Mutating an antibody against a PepSY domain-containing protein

The target is a PepSY domain-containing protein from Enterobacterales.

Target sequence: MKKVFLITALSLGIVATANAAYISGDYPVCISENAFDRLHTAASHDDKEAVAKLMQTECLFLKEGFPIEKVVSQGWTSGVAHVKVYVKGSGEIIDVWTNSENLKSGKK

Starting antibody Fv, numbered sequentially along each chain: VH: EVQLVESGGGLVQPGGSLRLSCAASGFTISDDDMVWVRQAPGKGLEWVAFIKYNGSLKYYADTMKGRFTISRDNSKNTLYLQMNSLRAEDTAVYYCTRDNPKNPPFYVWGQGTLVTVSS VL: DIQMTQSPSSLSASVGDRVTITCSASSSISYVYWYQQKPGKSPKPWIYRTSNLASGVPSRFSGSGSGTDFTLTISSLQPEDFATYYCQHNDLYTITFGQGTKVEIK

Folding the sequences together gives this model.
């Protein structure tokens, strides 16, 4: 069973590098590509029940300024980004999928 | 050696149909999102359609919706565009390309195939 | 939907000139892509995500911008730079190109 926790910014020491990538907070992230695709499909069909279920199980909002450990990929047509983030509670680095517009740089 | 080659263009009457093909060589399309883009003579680039690497999601520009169908056959390493109910404004060179999201991204565009819709 | 407006539509310039092309979005966006196209050829990726030059693109090219206004700049125009340049934005499977800017020899 995967659990999604509120992720806090513990990478302040790593921030010694200027222009680190971070989450804007304006868009959800999902813990799998499939979940993100289902979220987008549900939202595009105005399926509020499916959106709510995904947001309770496989997707969440990360706070504005949340650090990105790595940008794995970004699609020039899809506008989907695959990034790695640190989960403080479990100590894991996990993969999440989100809107490319959710990625900002140059500010924490 | 890495190539995308479009085919199936030609002259067709308004209301007609064509099926375009895009064959990949030197790489496999099975892991890539694929895109059709067109360009009318003397005009700019216009997005046509998108298909996800596994075929699970398809998206179309509004003006093509309902008339065009994107599909893929990963076993043949080939992308398709079925075009129905063609109009004069569909006259264009049609390009296929891959969405390669790696950082830095790797891009491949085909040479294009001309579709002419005329009486 | 986001609309991308390029200006100018065309320009004439001499070899050695500094050339700036603009791309304006109808609402705030974080980045654009740029493409170069020569007559009879397919588009070539040129600048990705606002400021990152594609492989093989000369260092005289640069990209910048944020919010609604983005630019492609050529610091010293060369004969091989005469082409049409397109900006592009993507928003979750919606792909929008600018109308293009044609750069011609004066």
């Amino acid at each position: 069973m995967k659990k999604v926790f509120l992720i806090t910014a513990l990478s302040l020491g790593i921030v010694a590098t200027a222009n680190a990538a971070y989450i804007s907070g304006d868009y959800p992230v999902c813990i799998s590509e499939n979940a993100f695709d289902r979220l987008h499909t549900a939202a595009s069909h105005d399926d509020k029940e499916a959106v709510a279920k995904l947001m309770q199980t496989e997707c969440l909002f990360l706070k504005e300024g949340f650090p990105i450990e790595k940008v794995v990929s970004q699609g020039w047509t899809s506008g989907v980004a695959h990034v790695k983030v640190y989960v403080k509670g479990s100590g894991e680095i996990i993969d999440v999928w989100t809107n490319s517009e959710n990625l900002k740089s140059g500010k924490k | 050696e890495v190539q995308l080659v479009e085919s199936g263009g030609g002259l067709v009457q308004p209301g007609g149909s064509l099926r375009l093909s895009c064959a990949a060589s030197g790489f496999t399309i099975s892991d890539d999102d694929m895109v059709w883009v067109r360009q009318a003579p003397g005009k700019g680039l216009e997005w046509v359609a998108f298909i996800k690497y596994n075929g699970s999601l398809k998206y179309y520009a509004d003006t093509m919706k309902g008339r065009f169908t994107i599909s893929r056959d990963n076993s043949k390493n080939t992308l398709y565009l079925q075009m129905n109910s063609l109009r004069a404004e569909d006259t264009a060179v049609y390009y296929c390309t891959r969405d390669n999201p790696k950082n830095p991204p790797f891009y491949v565009w085909g040479q294009g195939t001309l579709v002419t819709v005329s009486s | 939907d986001i609309q991308m407006t390029q200006s100018p539509s065309s320009l004439s310039a001499s070899v050695g000139d500094r050339v700036t092309i603009t791309c304006s979005a109808s609402s705030s966006i974080s980045y654009v892509y740029w493409y170069q196209q020569k007559p009879g050829k397919s588009p070539k990726p040129w600048i990705y995500r606002t400021s990152n030059l594609a492989s093989g693109v000369p260092s005289r090219f640069s990209g910048s911008g944020s919010g609604t206004d983005f630019t492609l700049t050529i610091s010293s125009l060369q004969p091989e730079d005469f082409a049409t340049y397109y900006c592009q934005h993507n928003d979750l499977y919606t792909i929008t190109f600018g109308q293009g800017t044609k750069v011609e020899i004066k």

All structures and binding effects here are computed estimates that experiments would still have to confirm.

1. How do Y to R at VH position 53, P to G at VH position 101 and L to V at VL position 92 together affect binding? Result: They enhance predicted binding, and this variant becomes the incumbent, the best design so far. In CDR-H2, R53 turns a hydrogen bond with target E33 into a salt bridge, which suits that acidic helix residue. In CDR-H3, G101 gives up the proline's backbone hydrogen bond with target Q74 and only grazes V72 and S73. In CDR-L3, V92 still packs against target F36, H40 and N99 but loses a backbone hydrogen bond with S78. VH Y59 also loses its hydrogen bond to target H40. The salt bridge may outweigh these losses, but no single mutation can be credited.

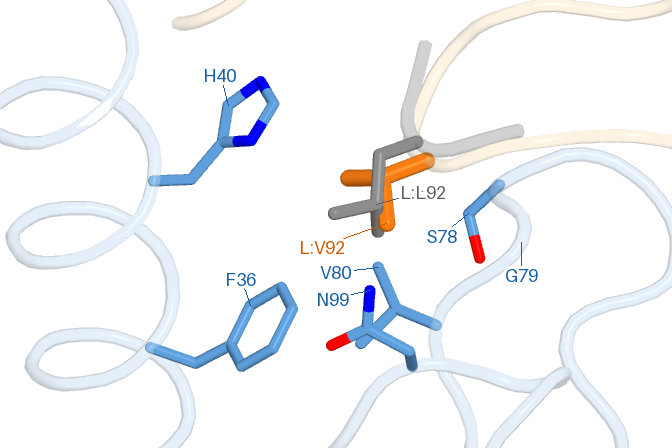
L to V at VL position 92 near target F36, H40 and N99, with the old side chain gray, the new one orange and target residues blue. Dashes in these pictures mark polar contacts in a single prediction; the text goes by what most predictions agree on, which may be fewer bonds.

2. Does the variant with S to R at VL position 30 bind the target more tightly than the incumbent? Result: No; predicted binding is far weaker. S30, in CDR-L1, hydrogen-bonds to target E101 and K104, and its backbone also bonds to E101. With arginine, the antibody cannot be placed reliably on the target. Although arginine could pair with E101, it may be too long for this spot or be repelled by K104.

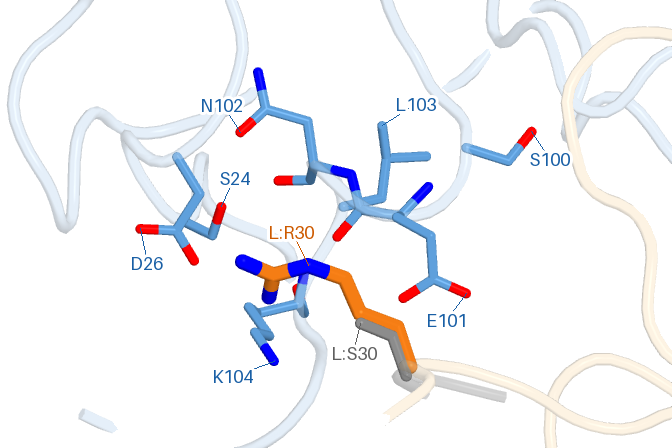
S to R at VL position 30, laid onto the earlier design's pose near target E101 and K104.

3. What do I to F at position 29, S to D at position 30 and Y to F at position 31, all in VL, do to binding? Result: They greatly weaken predicted binding, leaving no dependable model of the complex. In the incumbent, I29 just brushes target E101, S30 bonds to E101 and K104, and Y31 rests against S100 and E101. Aspartate would put a negative charge beside E101. The three effects cannot be separated, but both replacements of S30 are consistent with a need for a small, neutral, polar residue.

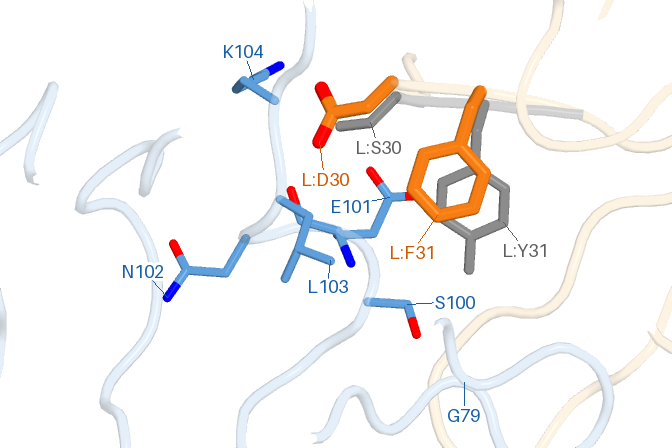
S to D at VL position 30 and Y to F at VL position 31, laid onto the earlier design's pose near target S100, E101 and K104.

4. How does F to G at VH position 50 change binding? Result: It severely impairs predicted binding. F50, in CDR-H2, lies against T77 and S78 in a target loop, and the glycine variant has no clear binding position. Removing the ring probably leaves a cavity beside that loop.

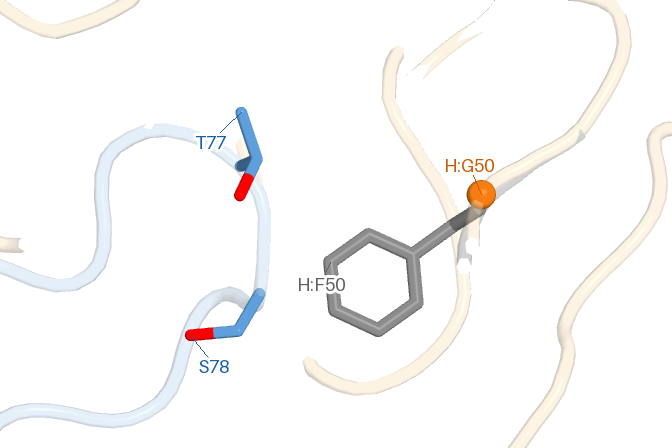
F to G at VH position 50, laid onto the earlier design's pose near target T77 and S78.

5. Does the variant with T in place of F at VH position 50 bind more tightly than the incumbent? Result: No; binding is predicted to be much weaker, again without a trustworthy pose. Threonine restores some bulk relative to glycine but is short and polar. Together, the two variants suggest that target T77 and S78 need a large nonpolar surface to rest on.

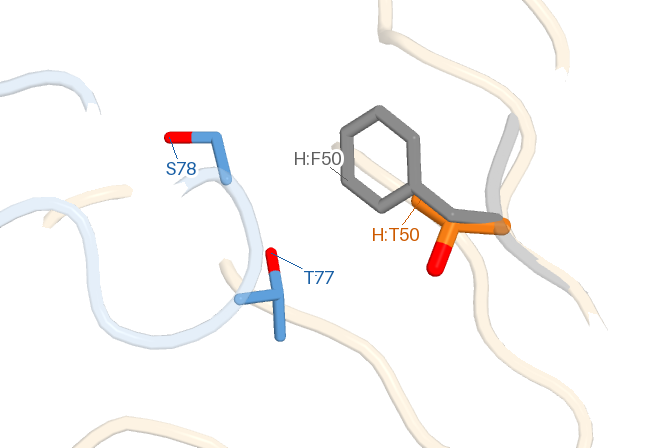
F to T at VH position 50, laid onto the earlier design's pose near target T77 and S78.

6. What do R to G at position 49, Y to K at position 93 and I to V at position 95, all in VL, do to binding? Result: They sharply weaken predicted binding, and the complex cannot be modelled with confidence. In the incumbent, R49 in CDR-L2 packs against target Q74, and I95 in CDR-L3 against T77. Y93 hydrogen-bonds to target D37 and the S78 backbone while touching H40, S78 and V80. Lysine could complement D37 but lacks the broad ring, and the other two mutations trim away packing surface. Any of these could contribute.

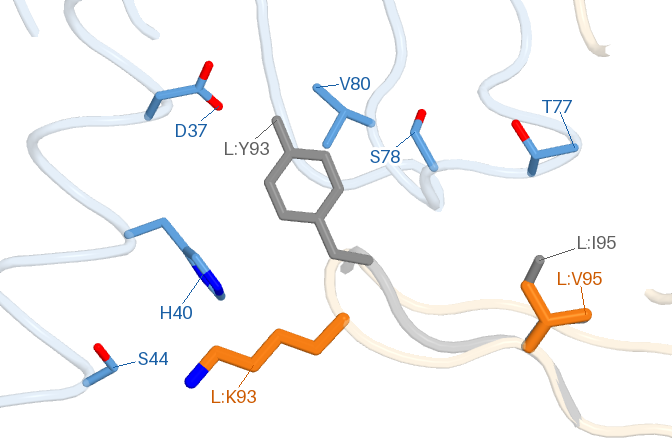
Y to K at VL position 93 and I to V at VL position 95, laid onto the earlier design's pose near target D37, H40, T77 and V80.

7. What effect does Y to I at VH position 107 have on binding? Result: It leaves predicted binding about the same, so the incumbent keeps its tyrosine. Both side chains pack against target W76 from CDR-H3. Hydrophobic contact with the tryptophan seems to be enough here, with or without a ring.

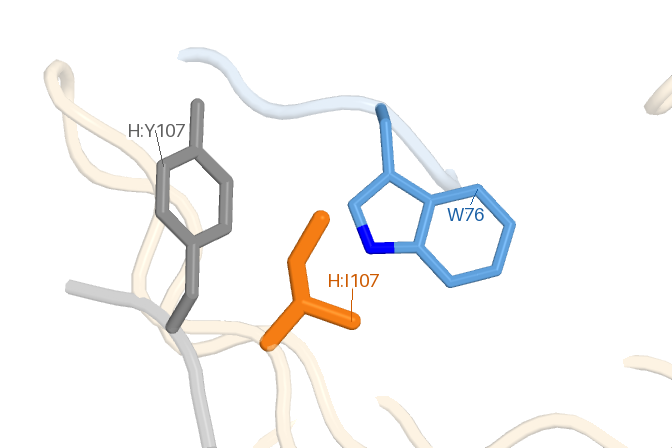
Y to I at VH position 107, beside target W76.

8. Does the variant with K to N at VH position 52, K to V at VH position 102 and Y to R at VL position 93 bind more tightly than the incumbent? Result: No; predicted binding is far weaker, with no reliable pose. K52 forms salt bridges with target E33 and D37, which neutral asparagine cannot do, whereas K102 has no lasting target contact. Arginine, like lysine in round 6, removes the ring that Y93 lays across target H40, S78 and V80. Lost charge pairing and lost packing are both plausible causes.

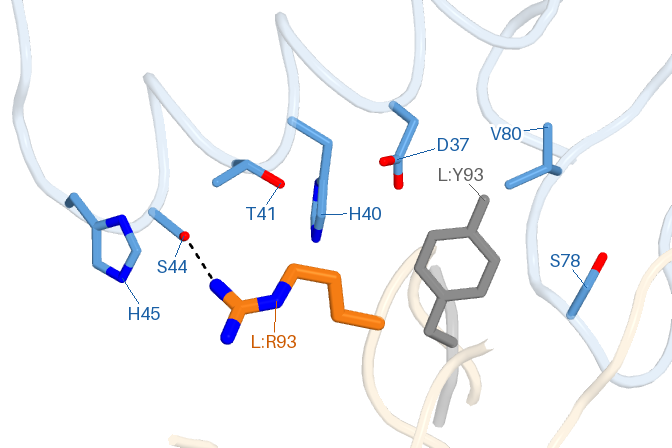
Y to R at VL position 93, near target D37, H40, S78 and V80.

9. What does P to E at VH position 105 do to binding? Result: It strengthens predicted binding, and the variant becomes the incumbent. Neither residue at this CDR-H3 position stays in touch with the target, although VL Y93 gains packing against target D37. Replacing a rigid proline may let the loop settle differently, but the contacts do not really explain the gain.

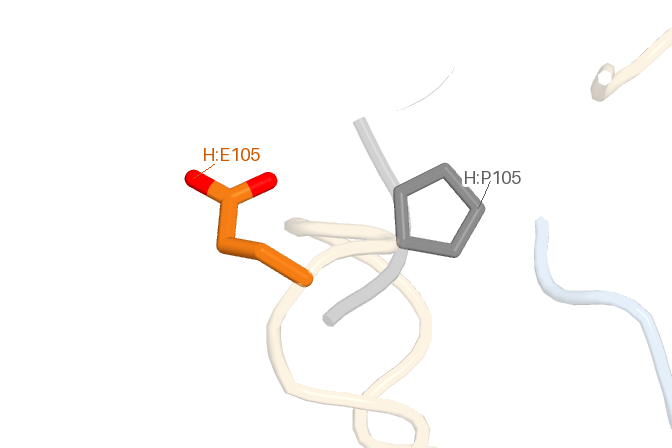
P to E at VH position 105, with the old binder laid onto the new pose and no target residue close enough to draw.

10. How does A to L at VL position 54 affect binding? Result: It enhances predicted binding and is carried forward in a new incumbent. Alanine in this part of CDR-L2 makes no stable target contact, while leucine reaches target W76. Meanwhile VH D99 stops packing against target T77, and VL N90 loses its contact with G79 and its hydrogen bond to the W76 backbone. Enclosing the large, hydrophobic tryptophan more fully appears to be worth those losses.

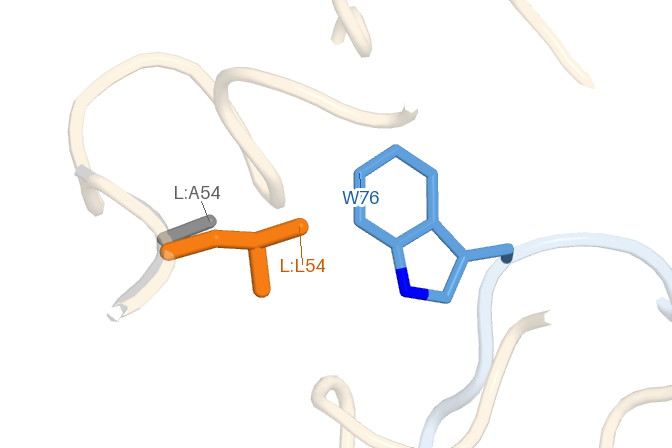
A to L at VL position 54, beside target W76.

11. Does the variant with Y to G at VL position 33 bind more tightly than the incumbent? Result: No; predicted binding is weaker. Y33, in CDR-L1, packs against target W76 and hydrogen-bonds to the G75 backbone. Glycine loses that bond and hardly reaches W76, and the backbone of VH P104 loses its hydrogen bond to W76 as well. The tyrosine probably forms one wall of the pocket around the tryptophan.

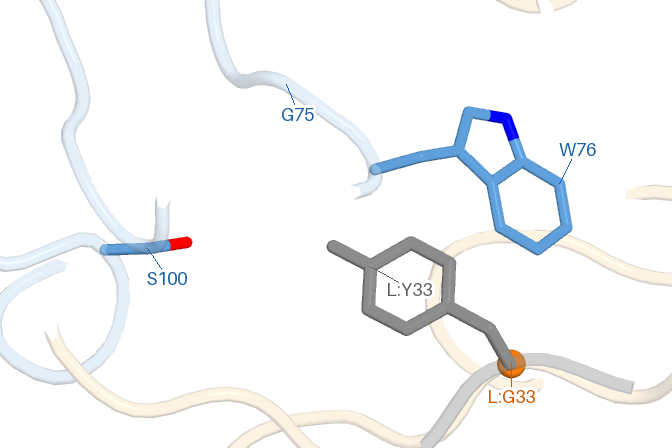
Y to G at VL position 33, near target G75 and W76.

12. What does D to E at VH position 33 do to binding? Result: Nothing notable; predicted binding holds steady and the incumbent stays. The CDR-H1 aspartate only skims target T77 and S78. The longer glutamate brings its negative charge close to the target's own E33, an unfavorable pairing that has no evident cost here.

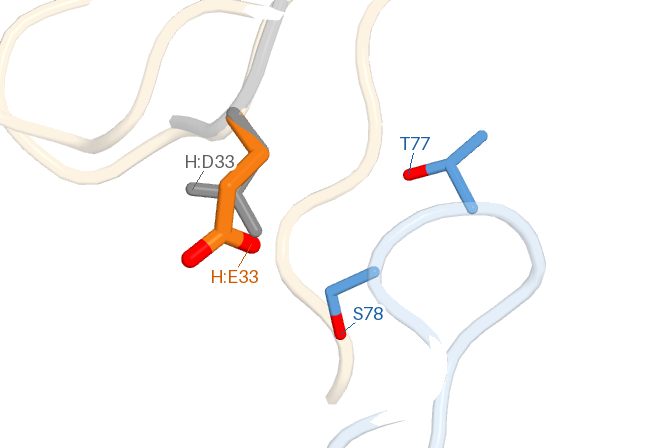
D to E at VH position 33, near target T77 and S78.

13. How do K to R at VH position 52, R to H at VL position 49 and N to Q at VL position 90 together change binding? Result: They impair predicted binding and are not kept. R52 retains the salt bridges with target E33 and D37, its packing shifting from D37 to E33. H49 still touches target Q74 but loses the hydrogen bond to its backbone. Q90, in CDR-L3, extends its contact from target T77 to W76 and G79. Elsewhere, VH D99 gains a hydrogen bond to the target S78 backbone, but VH F50 loses contact with T77, VH Y59 with H40, and VH P104 its bond to W76. These conservative mutations may jointly disturb a close fit, though none is tested alone.

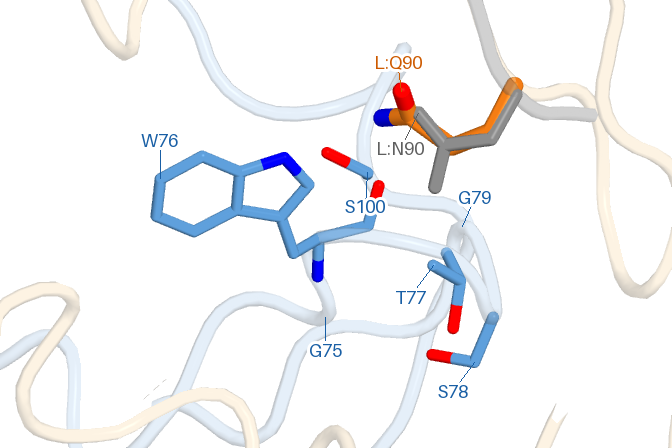
N to Q at VL position 90, near target W76, T77 and G79.

14. Does the variant with I to Y at VL position 29 bind more tightly than the incumbent? Result: No, predicted binding is essentially unchanged, and isoleucine stays. Tyrosine turns a glancing contact with target E101 into packing. VL Y31 gains packing and a backbone hydrogen bond with E101, while VL S30 stops packing against it. The rearranged contacts seem to bring no net benefit. Since a ring is tolerated here, F29 looks a less likely cause of the loss in round 3.

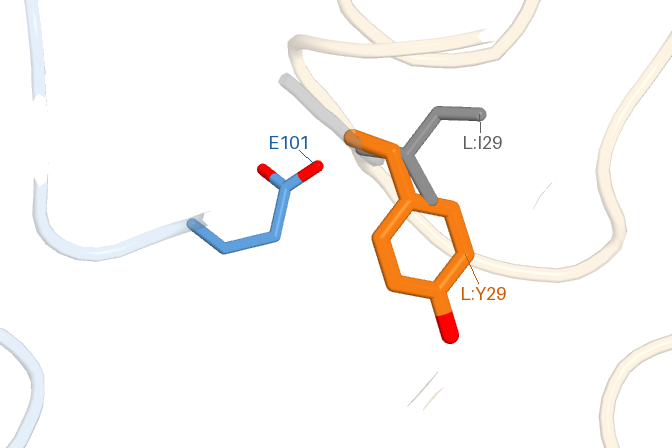
I to Y at VL position 29, beside target E101.

15. What do D to Y at VH position 99, H to N at VL position 89 and V to Y at VL position 92 do to binding? Result: They greatly weaken predicted binding, and no convincing pose emerges. D99, in CDR-H3, packs against target G75 and W76 and hydrogen-bonds to the W76 and T77 backbone and the T77 side chain. H89 touches target E101, and V92 sits against F36, H40, V80 and N99. Tyrosines could break the D99 bonds and crowd both sites, but the blame cannot be assigned to one mutation.

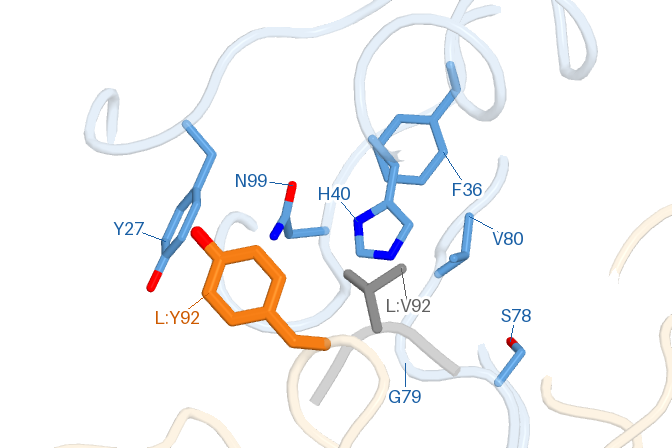
V to Y at VL position 92, laid onto the earlier design's pose near target F36, H40, V80 and N99.

The best design overall is the incumbent from round 10. It carries Y to R at position 53, P to G at position 101 and P to E at position 105 in VH, plus A to L at position 54 and L to V at position 92 in VL. Its interface is modelled with confidence, and it is predicted to bind far better than the starting antibody.

Final sequence: VH: EVQLVESGGGLVQPGGSLRLSCAASGFTISDDDMVWVRQAPGKGLEWVAFIKRNGSLKYYADTMKGRFTISRDNSKNTLYLQMNSLRAEDTAVYYCTRDNGKNPEFYVWGQGTLVTVSS VL: DIQMTQSPSSLSASVGDRVTITCSASSSISYVYWYQQKPGKSPKPWIYRTSNLLSGVPSRFSGSGSGTDFTLTISSLQPEDFATYYCQHNDVYTITFGQGTKVEIK

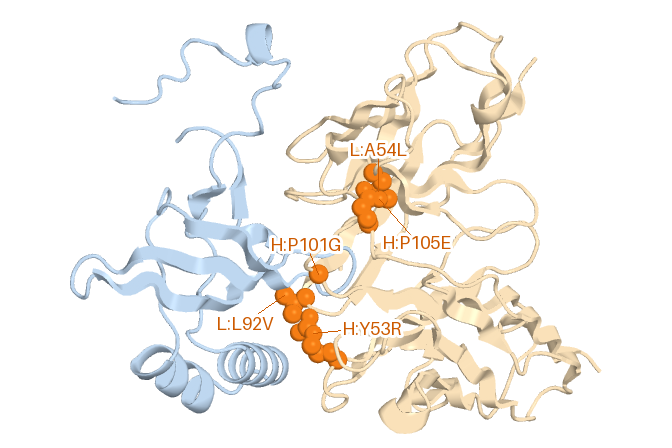
The whole final complex, with the target pale blue, the binder pale orange and side chains that differ from the start as orange spheres.

What does this target want from a binder? The predictions favor, above all, a close fit around the target loop from Q74 to S78. Target W76 suits aromatic and hydrophobic neighbors: VL Y33, Y35, Y48 and L54, with tyrosine or isoleucine at VH position 107. Target T77 and S78 favor the ring of VH F50, while VH D99 and VL R49 supply hydrogen bonds to the loop's backbone.

On the target helix, the favored design meets E33 and D37 with positive charges from VH K52 and R53, and covers H40 and V80 with aromatic VL Y93 and compact VL V92. At target E101 and K104, the predictions favor the small, polar VL S30.

They argue against shrinking VH F50 or VL Y33, or placing arginine at VL position 30. Replacing VH K52, VH D99 or VL Y93, or enlarging VL V92 to tyrosine, also looks risky, although that evidence comes only from combined mutations.